Reading the interface between a nanobody and TusB

Our starting design was a 117-residue nanobody, modelled against the protein TusB from Gammaproteobacteria and touching it with both its framework and its CDR loops. Every structure and binding outcome here came from computational prediction, not from measurement.

The target sequence: MLHIIKTVSALEDAMPLCSEQDDILLIEDAVYAANSQHNAFSHLKNRSVFVLESDAQARGIANRISPSLTIVNYSGFVELTAKQDKSLTWD

The starting nanobody: EVQLVESGGGLVQPGGSLTLSCAASGFTSPPKLMAWYRQAPGKKRELVAFIYISGRTSYMDSVKGRFTISRDNAKNSVYLQMNSLRAEDTAVYYCAAKLRGTPILSWGQGTLVTVSS

The two are predicted to dock like this:
């Protein structure tokens, strides 16, 4: 299952409900949690996490994204949503 | 001690409907978030739908438009109305709740839904 997370607040709510095999996609304001120094980053440890590049660039944090996460462009975002048989959005 | 008890499962034909109920007890305040999960035989547990204490909802895309989650904050209860049921919806359905300020998720024992002709 793909969990699409739009805010840092929504990330805190979502992670206890996600299975370890689920993919996590950070978009919009949730991309701030992709920095390993952000206090919400601990929720992402040992998880399959993707970050939308355009949203990170728009927020000036693209060069601060933890190397443990995978950066995707819009094409990669479409592929994630098409490959997963199920998705759920958190905002 | 927090307890969650699911009910309303059963055998139903494809295209049929069921309403699942979950009664929660032992909470000192209404849970911030309540959810339904399901687990089909040989598959991993998956999140079906959730509802915030505010009434805001979200659904797994494969059930959107067929399932409706609702809650009664006074009773600490959550419901899942399932319409247009399909064989792929066959699973044990679990209720879950999350309190404010804790990562801890409490679980029920589950109720079986079988969709078969």
């Amino acid at each position: 299952m793909l969990h699409i997370i739009k805010t840092v607040s929504a990330l805190e709510d979502a992670m206890p409900l996600c299975s370890e095999q689920d993919d996590i996609l950070l978009i919009e304001d949730a991309v701030y949690a992709a920095n390993s120094q952000h206090n919400a980053f601990s929720h992402l440890k040992n998880r399959s996490v993707f970050v939308l590049e355009s949203d990170a660039q728009a927020r000036g944090i693209a060069n601060r994204i933890s190397p443990s996460l995978t950066i995707v462009n819009y094409s990669g975002f479409v592929e994630l949503t098409a490959k997963q048989d199920k998705s759920l959005t958190w905002d | 001690e927090v307890q969650l008890v699911e009910s309303g499962g059963g055998l139903v034909q494809p295209g049929g409907s069921l309403t699942l109920s979950c009664a929660a007890s032992g909470f000192t305040s209404p849970p911030k978030l309540m959810a339904w999960y399901r687990q089909a035989p040989g598959k991993k547990r998956e999140l079906v739908a959730f509802i915030y204490i505010s009434g805001r909802t979200s659904y797994m895309d494969s059930v959107k438009g067929r399932f409706t989650i609702s809650r009664d904050n006074a009773k600490n209860s959550v419901y899942l109305q399932m319409n247009s049921l399909r064989a792929e919806d066959t699973a044990v359905y679990y209720c879950a709740a999350k309190l404010r300020g804790t990562p801890i998720l409490s679980w029920g024992q589950g109720t079986l839904v079988t969709v078969s002709s």

Numbering runs sequentially along each chain, without an antibody scheme. The nanobody spanned a helix and a strand of TusB. On the helix, target D13 met binder K32, L33, Y52 and K98, while target L17 lay against binder L33, Y37, L47 and L105. On the strand, binder L47 and F50 covered target L88 and W90, binder E46 paired with target K86, and binder D61 hydrogen-bonded to target S87. A script made each candidate by mutating the best design so far, which I will call the template.

1. K32R+Y52K+Y59L was predicted to hold the target more weakly than the template. Binder K32 had formed a salt bridge with target D13, and Y52 had hydrogen-bonded to the same aspartate, while Y59 only grazed the target strand. The candidate could not be placed reliably. Disturbing two partners of D13 at once may have been the cost, and the template stayed.

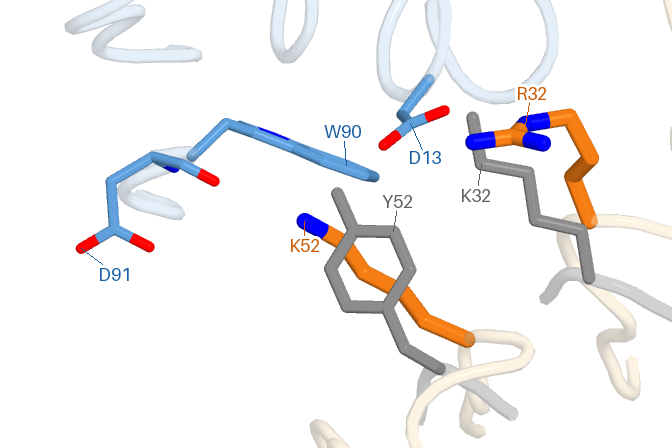
Y52K and K32R near target D13, W90 and D91, with old side chains gray, new ones orange and target residues blue. Only one of the repeated predictions is pictured each time, with dashes for its possible hydrogen bonds; the text follows the consensus of the predictions, so the two can differ.

2. With T28S+L99Q included, the nanobody was expected to outbind the template. Neither position, in CDR1 and CDR3 respectively, touched TusB steadily before or after. Elsewhere, binder P103 came to rest on target P16, and binder R56 stopped packing against target D91. The contacts offered no direct explanation, but this candidate became the template.

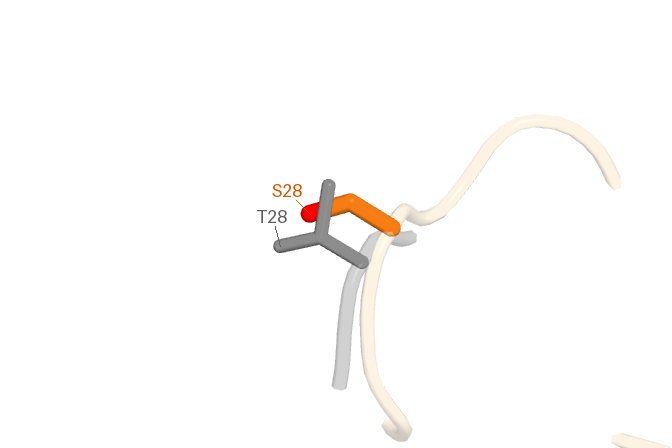
T28S, with no target residue near enough to be drawn.

3. Compared with the template, L33F+Y59G showed a large loss of predicted affinity. L33 in CDR1 had leaned on target L17, whereas Y59 in CDR2 was peripheral. No dependable binding arrangement emerged. A phenyl ring may have crowded the helix, or glycine may have loosened the nanobody's backbone. Neither mutation was kept.

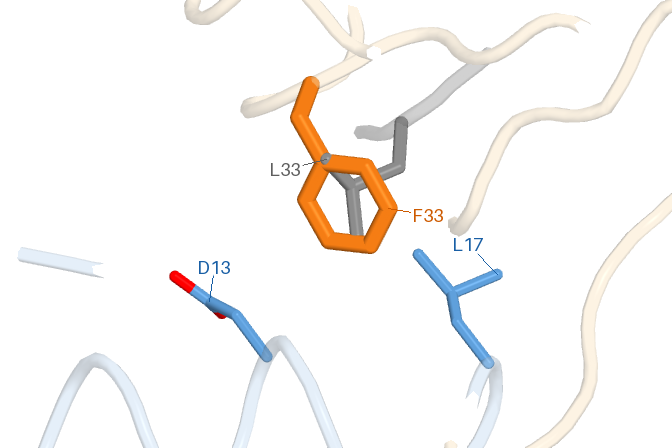
L33F beside target D13 and L17.

4. Y59L+L105K was likely a wash for predicted binding. In CDR3, position 105 traded hydrophobic contact with target L17 for a hydrogen bond to the backbone of target P16, while position 59 remained marginal. Binder L47 and D61 also lost their packing against target L17 and K86, respectively. The new bond perhaps offset those losses, and the template was unchanged.

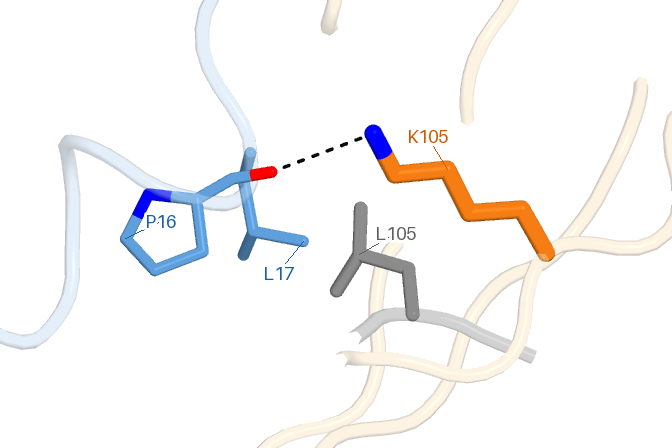
L105K beside target P16 and L17, with the old binder laid onto the new pose.

5. For P103Y+I104T, the computed binding verdict was strongly unfavorable. P103 in CDR3 had rested on target P16, while its neighbor I104 had no lasting contact. The new complex was too uncertain to read. Proline restricts a backbone, so replacing it may have cost the loop its shape as well as a contact. Both mutations were dropped.

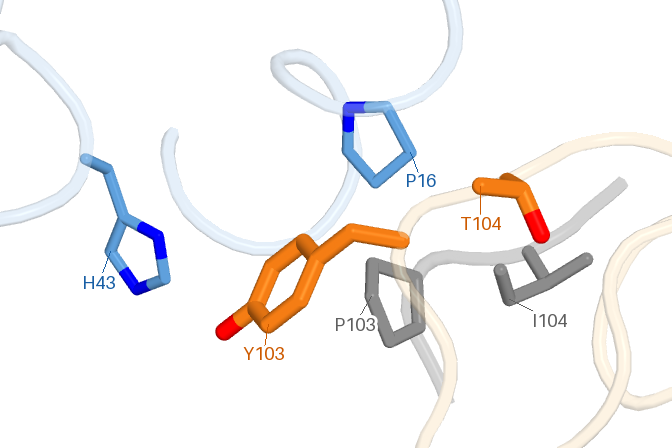
P103Y and I104T with target P16 and H43.

6. Adopting L33M+R56K was predicted to loosen the hold on TusB greatly. Binder L33 had packed against target L17, and R56 in CDR2 had only brushed target D91. Both mutations preserved chemical class, yet the candidate found no convincing placement. Side-chain shape at 33 may have mattered, though this pair could not establish that. The template stood.

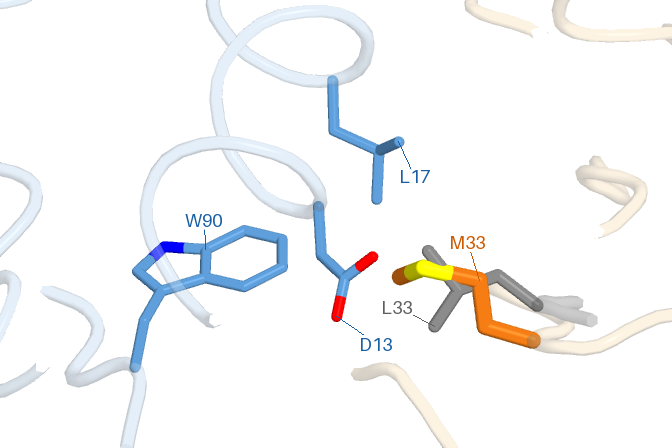
L33M among target D13, L17 and W90.

7. Carrying K32Y+Y52N+R56K, the nanobody was expected to bind better than the template. Binder Y32 replaced a salt bridge to target D13 with a hydrogen bond, the smaller N52 kept a bond to D13, and K56 bonded to the backbone of target D91. Binder L33, A35 and F50 gained packing on target P16, L17 and D13, respectively, while some packing on target Q21, K86 and L88 disappeared. A closer fit against the helix seemed a plausible reason, and all three mutations entered the template together.

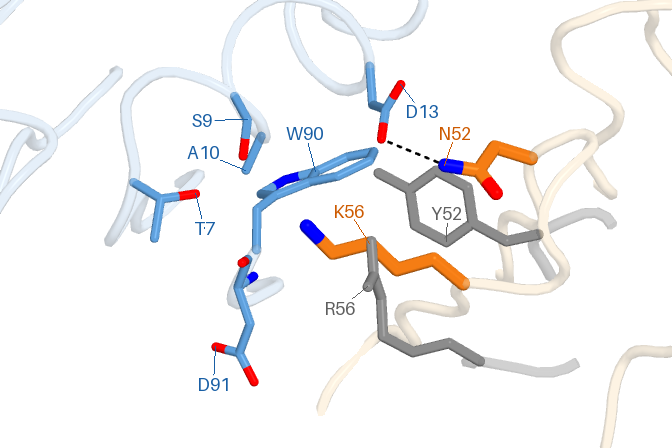
R56K and Y52N with target T7, S9, A10, D13, W90 and D91.

8. Against that template, L33V+S58M+L105R showed a steep fall in computed affinity. Binder L33 had touched target D13 and P16, and L105 had covered target L17. S58 in CDR2 had bonded to the backbone of target T89 and nestled against W90. With three contacting residues changed and no trustworthy pose, the cause could not be separated out. None was retained.

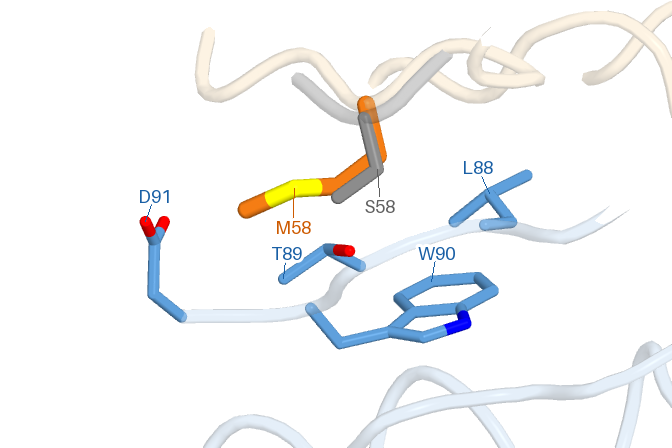
S58M beside target L88, T89, W90 and D91.

9. K56R+T57S was likely a setback for modelled binding. Binder R56 kept the hydrogen bond to the backbone of target D91 and added a salt bridge to target D13, while position 57 stayed out of steady contact. The contacts did not explain the loss, a reminder that an extra salt bridge need not help. The template kept K56 and T57.

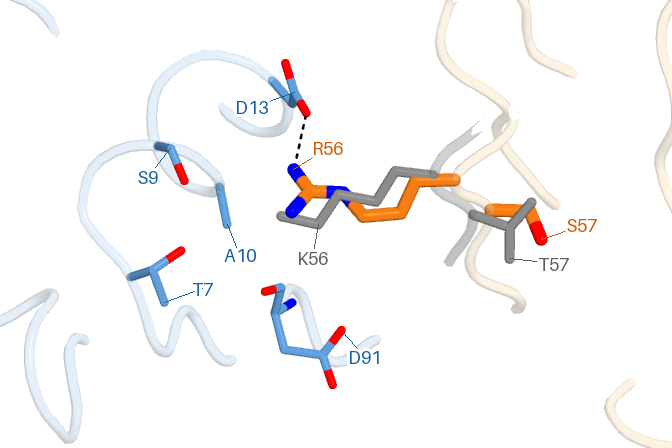
K56R and T57S with target T7, S9, A10, D13 and D91.

10. The predicted verdict on N52Y+S58Q was sharply unfavorable. These CDR2 residues had hydrogen-bonded to target D13 and the backbone of target T89, respectively, and their replacements could not be located with confidence. Tyrosine at 52 had been accommodated earlier, so suspicion fell more on the longer side chain at 58, without proof. Both mutations were set aside.

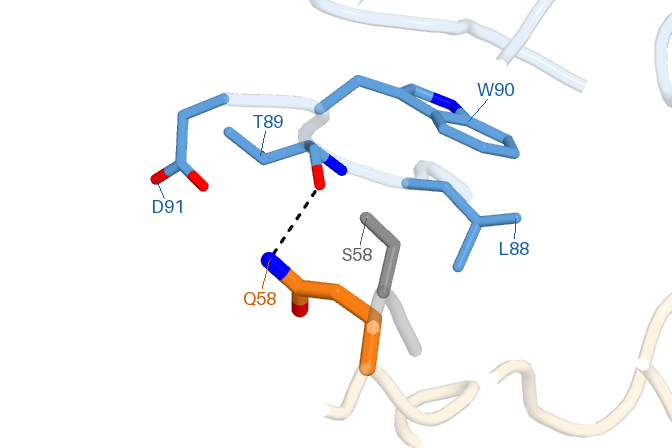
S58Q beside target L88, T89, W90 and D91.

11. With L33I+Q99L adopted, the target was predicted to be held more tightly. Binder I33 kept contact with target D13 but packed against L17 in place of P16, while binder A35 eased away from L17. Position 99 returned to leucine, still without steady contact. Isoleucine's branching may have suited this patch of helix, although its effect was not isolated. This pair joined the template.

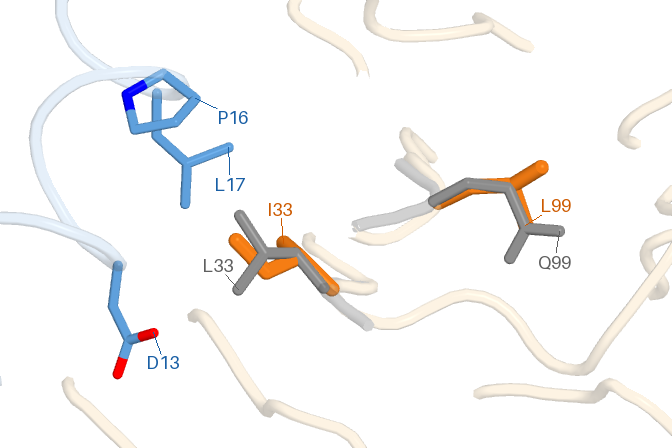
L33I and Q99L with target D13, P16 and L17.

12. With I33N+A35T in CDR1, the nanobody was expected to underperform the template. Binder N33 lost target L17 and scarcely reached D13, while position 35 still only skimmed L17. Hydrogen bonds from binder Y32 and Y37 to the helix vanished, though binder D61 gained one to target T89. A polar amide was presumably a poor partner for leucine, and the template remained.

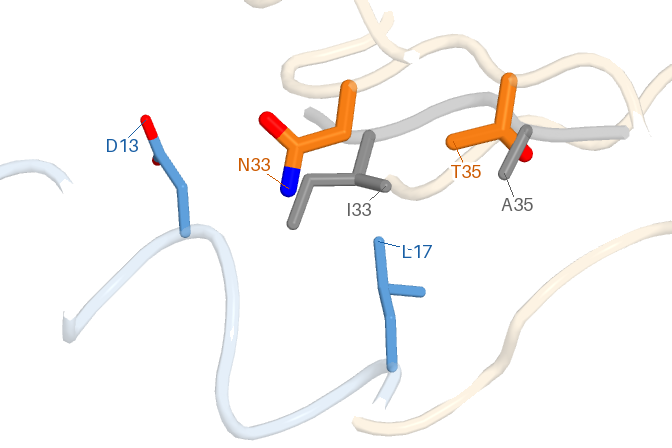
I33N and A35T beside target D13 and L17.

13. Relative to the template, Y32F+F50L+S58R showed a large drop in modelled affinity. Lacking the hydroxyl, binder F32 made no bond to target D13. Binder L50 also left D13, and N52 lost its bond there. R58 packed against target L88 and W90, but apparently could not make up for stripping the aspartate of these partners. Nothing was carried forward.

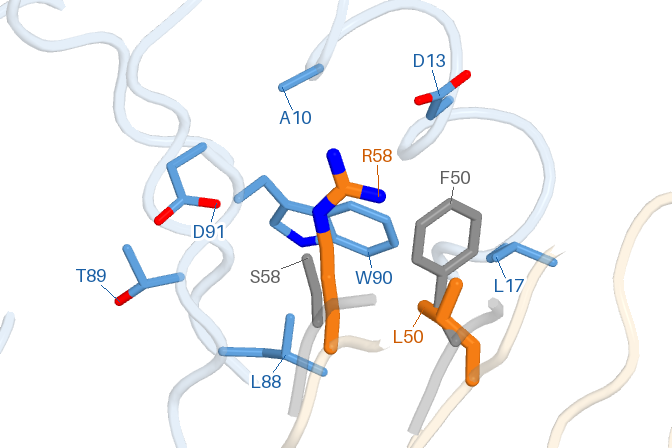
S58R and F50L with target A10, D13, L17, L88, T89, W90 and D91.

14. Y32N+K56R was likely a step backward in predicted binding. Binder N32 lost the hydrogen bond to target D13, probably because asparagine lacked tyrosine's reach. R56 gave up the bond to the backbone of target D91 and made only glancing contacts, with no salt bridge this time. The template was retained.

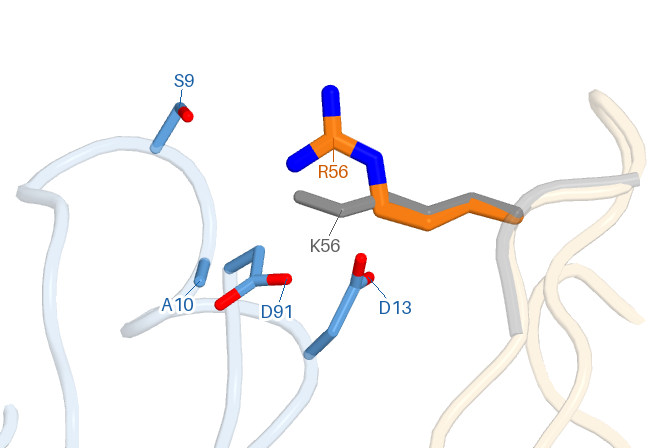
K56R near target S9, A10, D13 and D91.

15. For K56R+K98F+L99Q, the modelled verdict was heavily unfavorable. Binder K56 had bonded to the backbone of target D91, K98 in CDR3 had lain against target P16, and L99 had no steady partner. No reliable complex emerged. Since R56 and Q99 had each appeared in well-placed designs, the bulky ring at 98 was a reasonable suspect. All three were discarded.

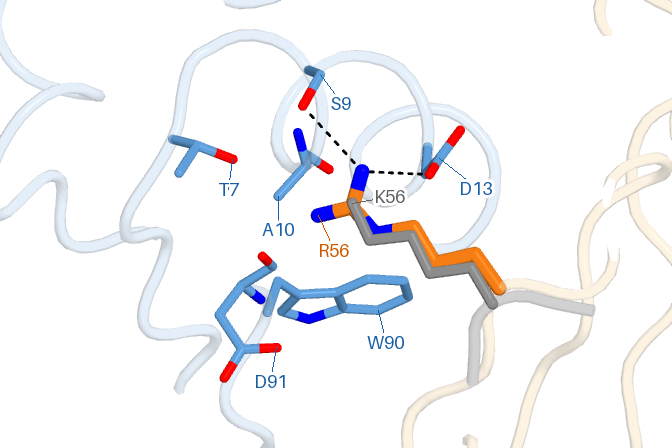
K56R with target T7, S9, A10, D13, W90 and D91.

16. Taking up S29F+Y32D+N52Y was predicted to weaken the hold on TusB. Binder D32 put a negative charge near target D13 where a hydrogen bond had been, suggesting repulsion. Y52 still bonded to D13, and position 29 stayed uninvolved. Binder F50 shifted its packing from the helix to target L88, and binder K56 gained a salt bridge with target D91. The template did not change.

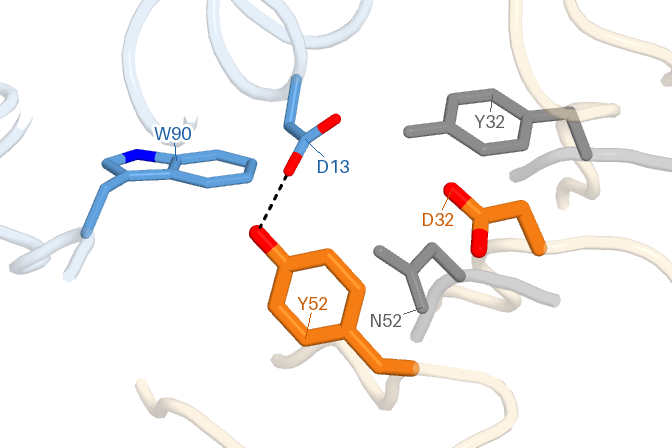
N52Y and Y32D beside target D13 and W90.

17. With Y32K+S58F+R100H present, the nanobody was expected to bind far less well than the template. Binder Y32 had bonded to target D13, S58 had sat against target W90, and R100 had hardly reached target E12. The candidate's placement was uncertain, but crowding at 58 would fit the earlier results with larger residues there. It was passed over.

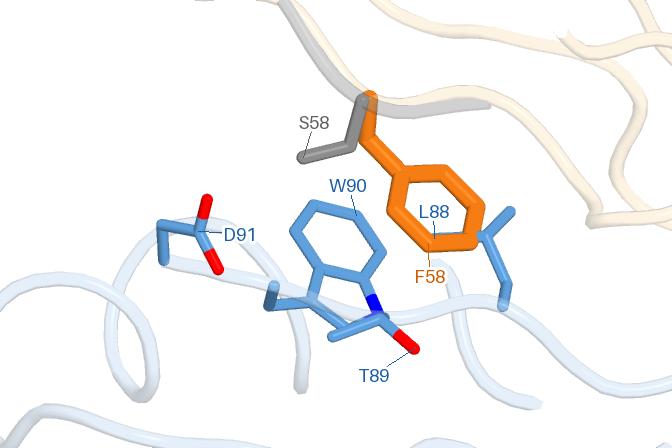
S58F near target L88, T89, W90 and D91, with the candidate laid onto the earlier design's pose.

18. Next to the template, K98R+L105F showed a major loss of predicted affinity. Binder R98 still packed against target P16, and F105 touched P16 as well as L17. Elsewhere, however, binder N52 lost its hydrogen bond to target D13. The larger CDR3 side chains may have nudged the helix out of alignment, and neither was kept.

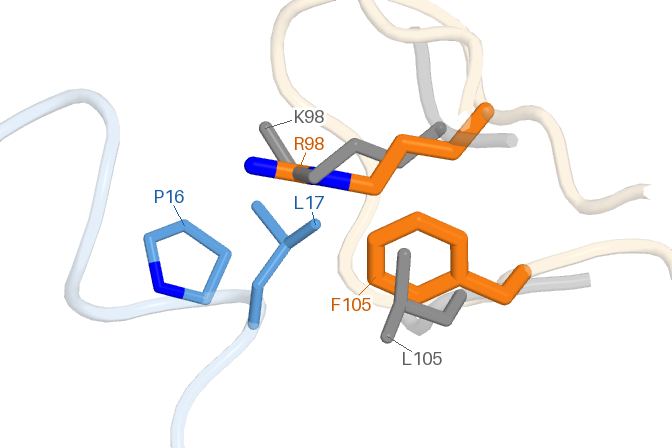
L105F and K98R beside target P16 and L17.

The best design overall was candidate 11, which differed from the start by T28S+K32Y+L33I+Y52N+R56K. Its predicted binding was far better than the starting design's, and its interface was modelled with moderate confidence.

Its sequence: EVQLVESGGGLVQPGGSLTLSCAASGFSSPPYIMAWYRQAPGKKRELVAFINISGKTSYMDSVKGRFTISRDNAKNSVYLQMNSLRAEDTAVYYCAAKLRGTPILSWGQGTLVTVSS

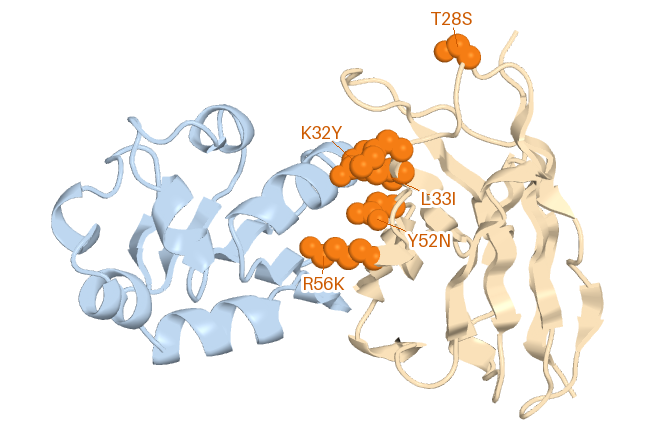
The whole final complex, with TusB pale blue, the nanobody pale orange and side chains that differ from the start as orange spheres.

So what did TusB want from a binder? The predictions favored surrounding target D13 with hydrogen-bond donors of suitable reach, tyrosine at binder position 32 and asparagine at 52, with F50 packed alongside. They favored hydrophobic cover for target L17 from binder I33, L47, F50 and L105, although lysine at 105 was tolerated in one candidate. Binder Y37 bonded to the backbone of that leucine, and binder K98 rested on target P16. Toward the target's C-terminus, the preference was for a small serine at binder position 58 against target W90, and lysine at 56 by target D91. Framework residues E46, M60 and D61 held target K86 and S87, but were never varied.

The predictions argued against enlarging binder position 58, putting an acidic or short residue at 32, making 33 polar or aromatic, and adding bulk at 98 or 103. Because mutations always came in groups, these preferences remained inferences. Across the series, an added salt bridge or more packing was no guarantee of better predicted binding, and every readable complex that lost a hydrogen bond to target D13 fared worse.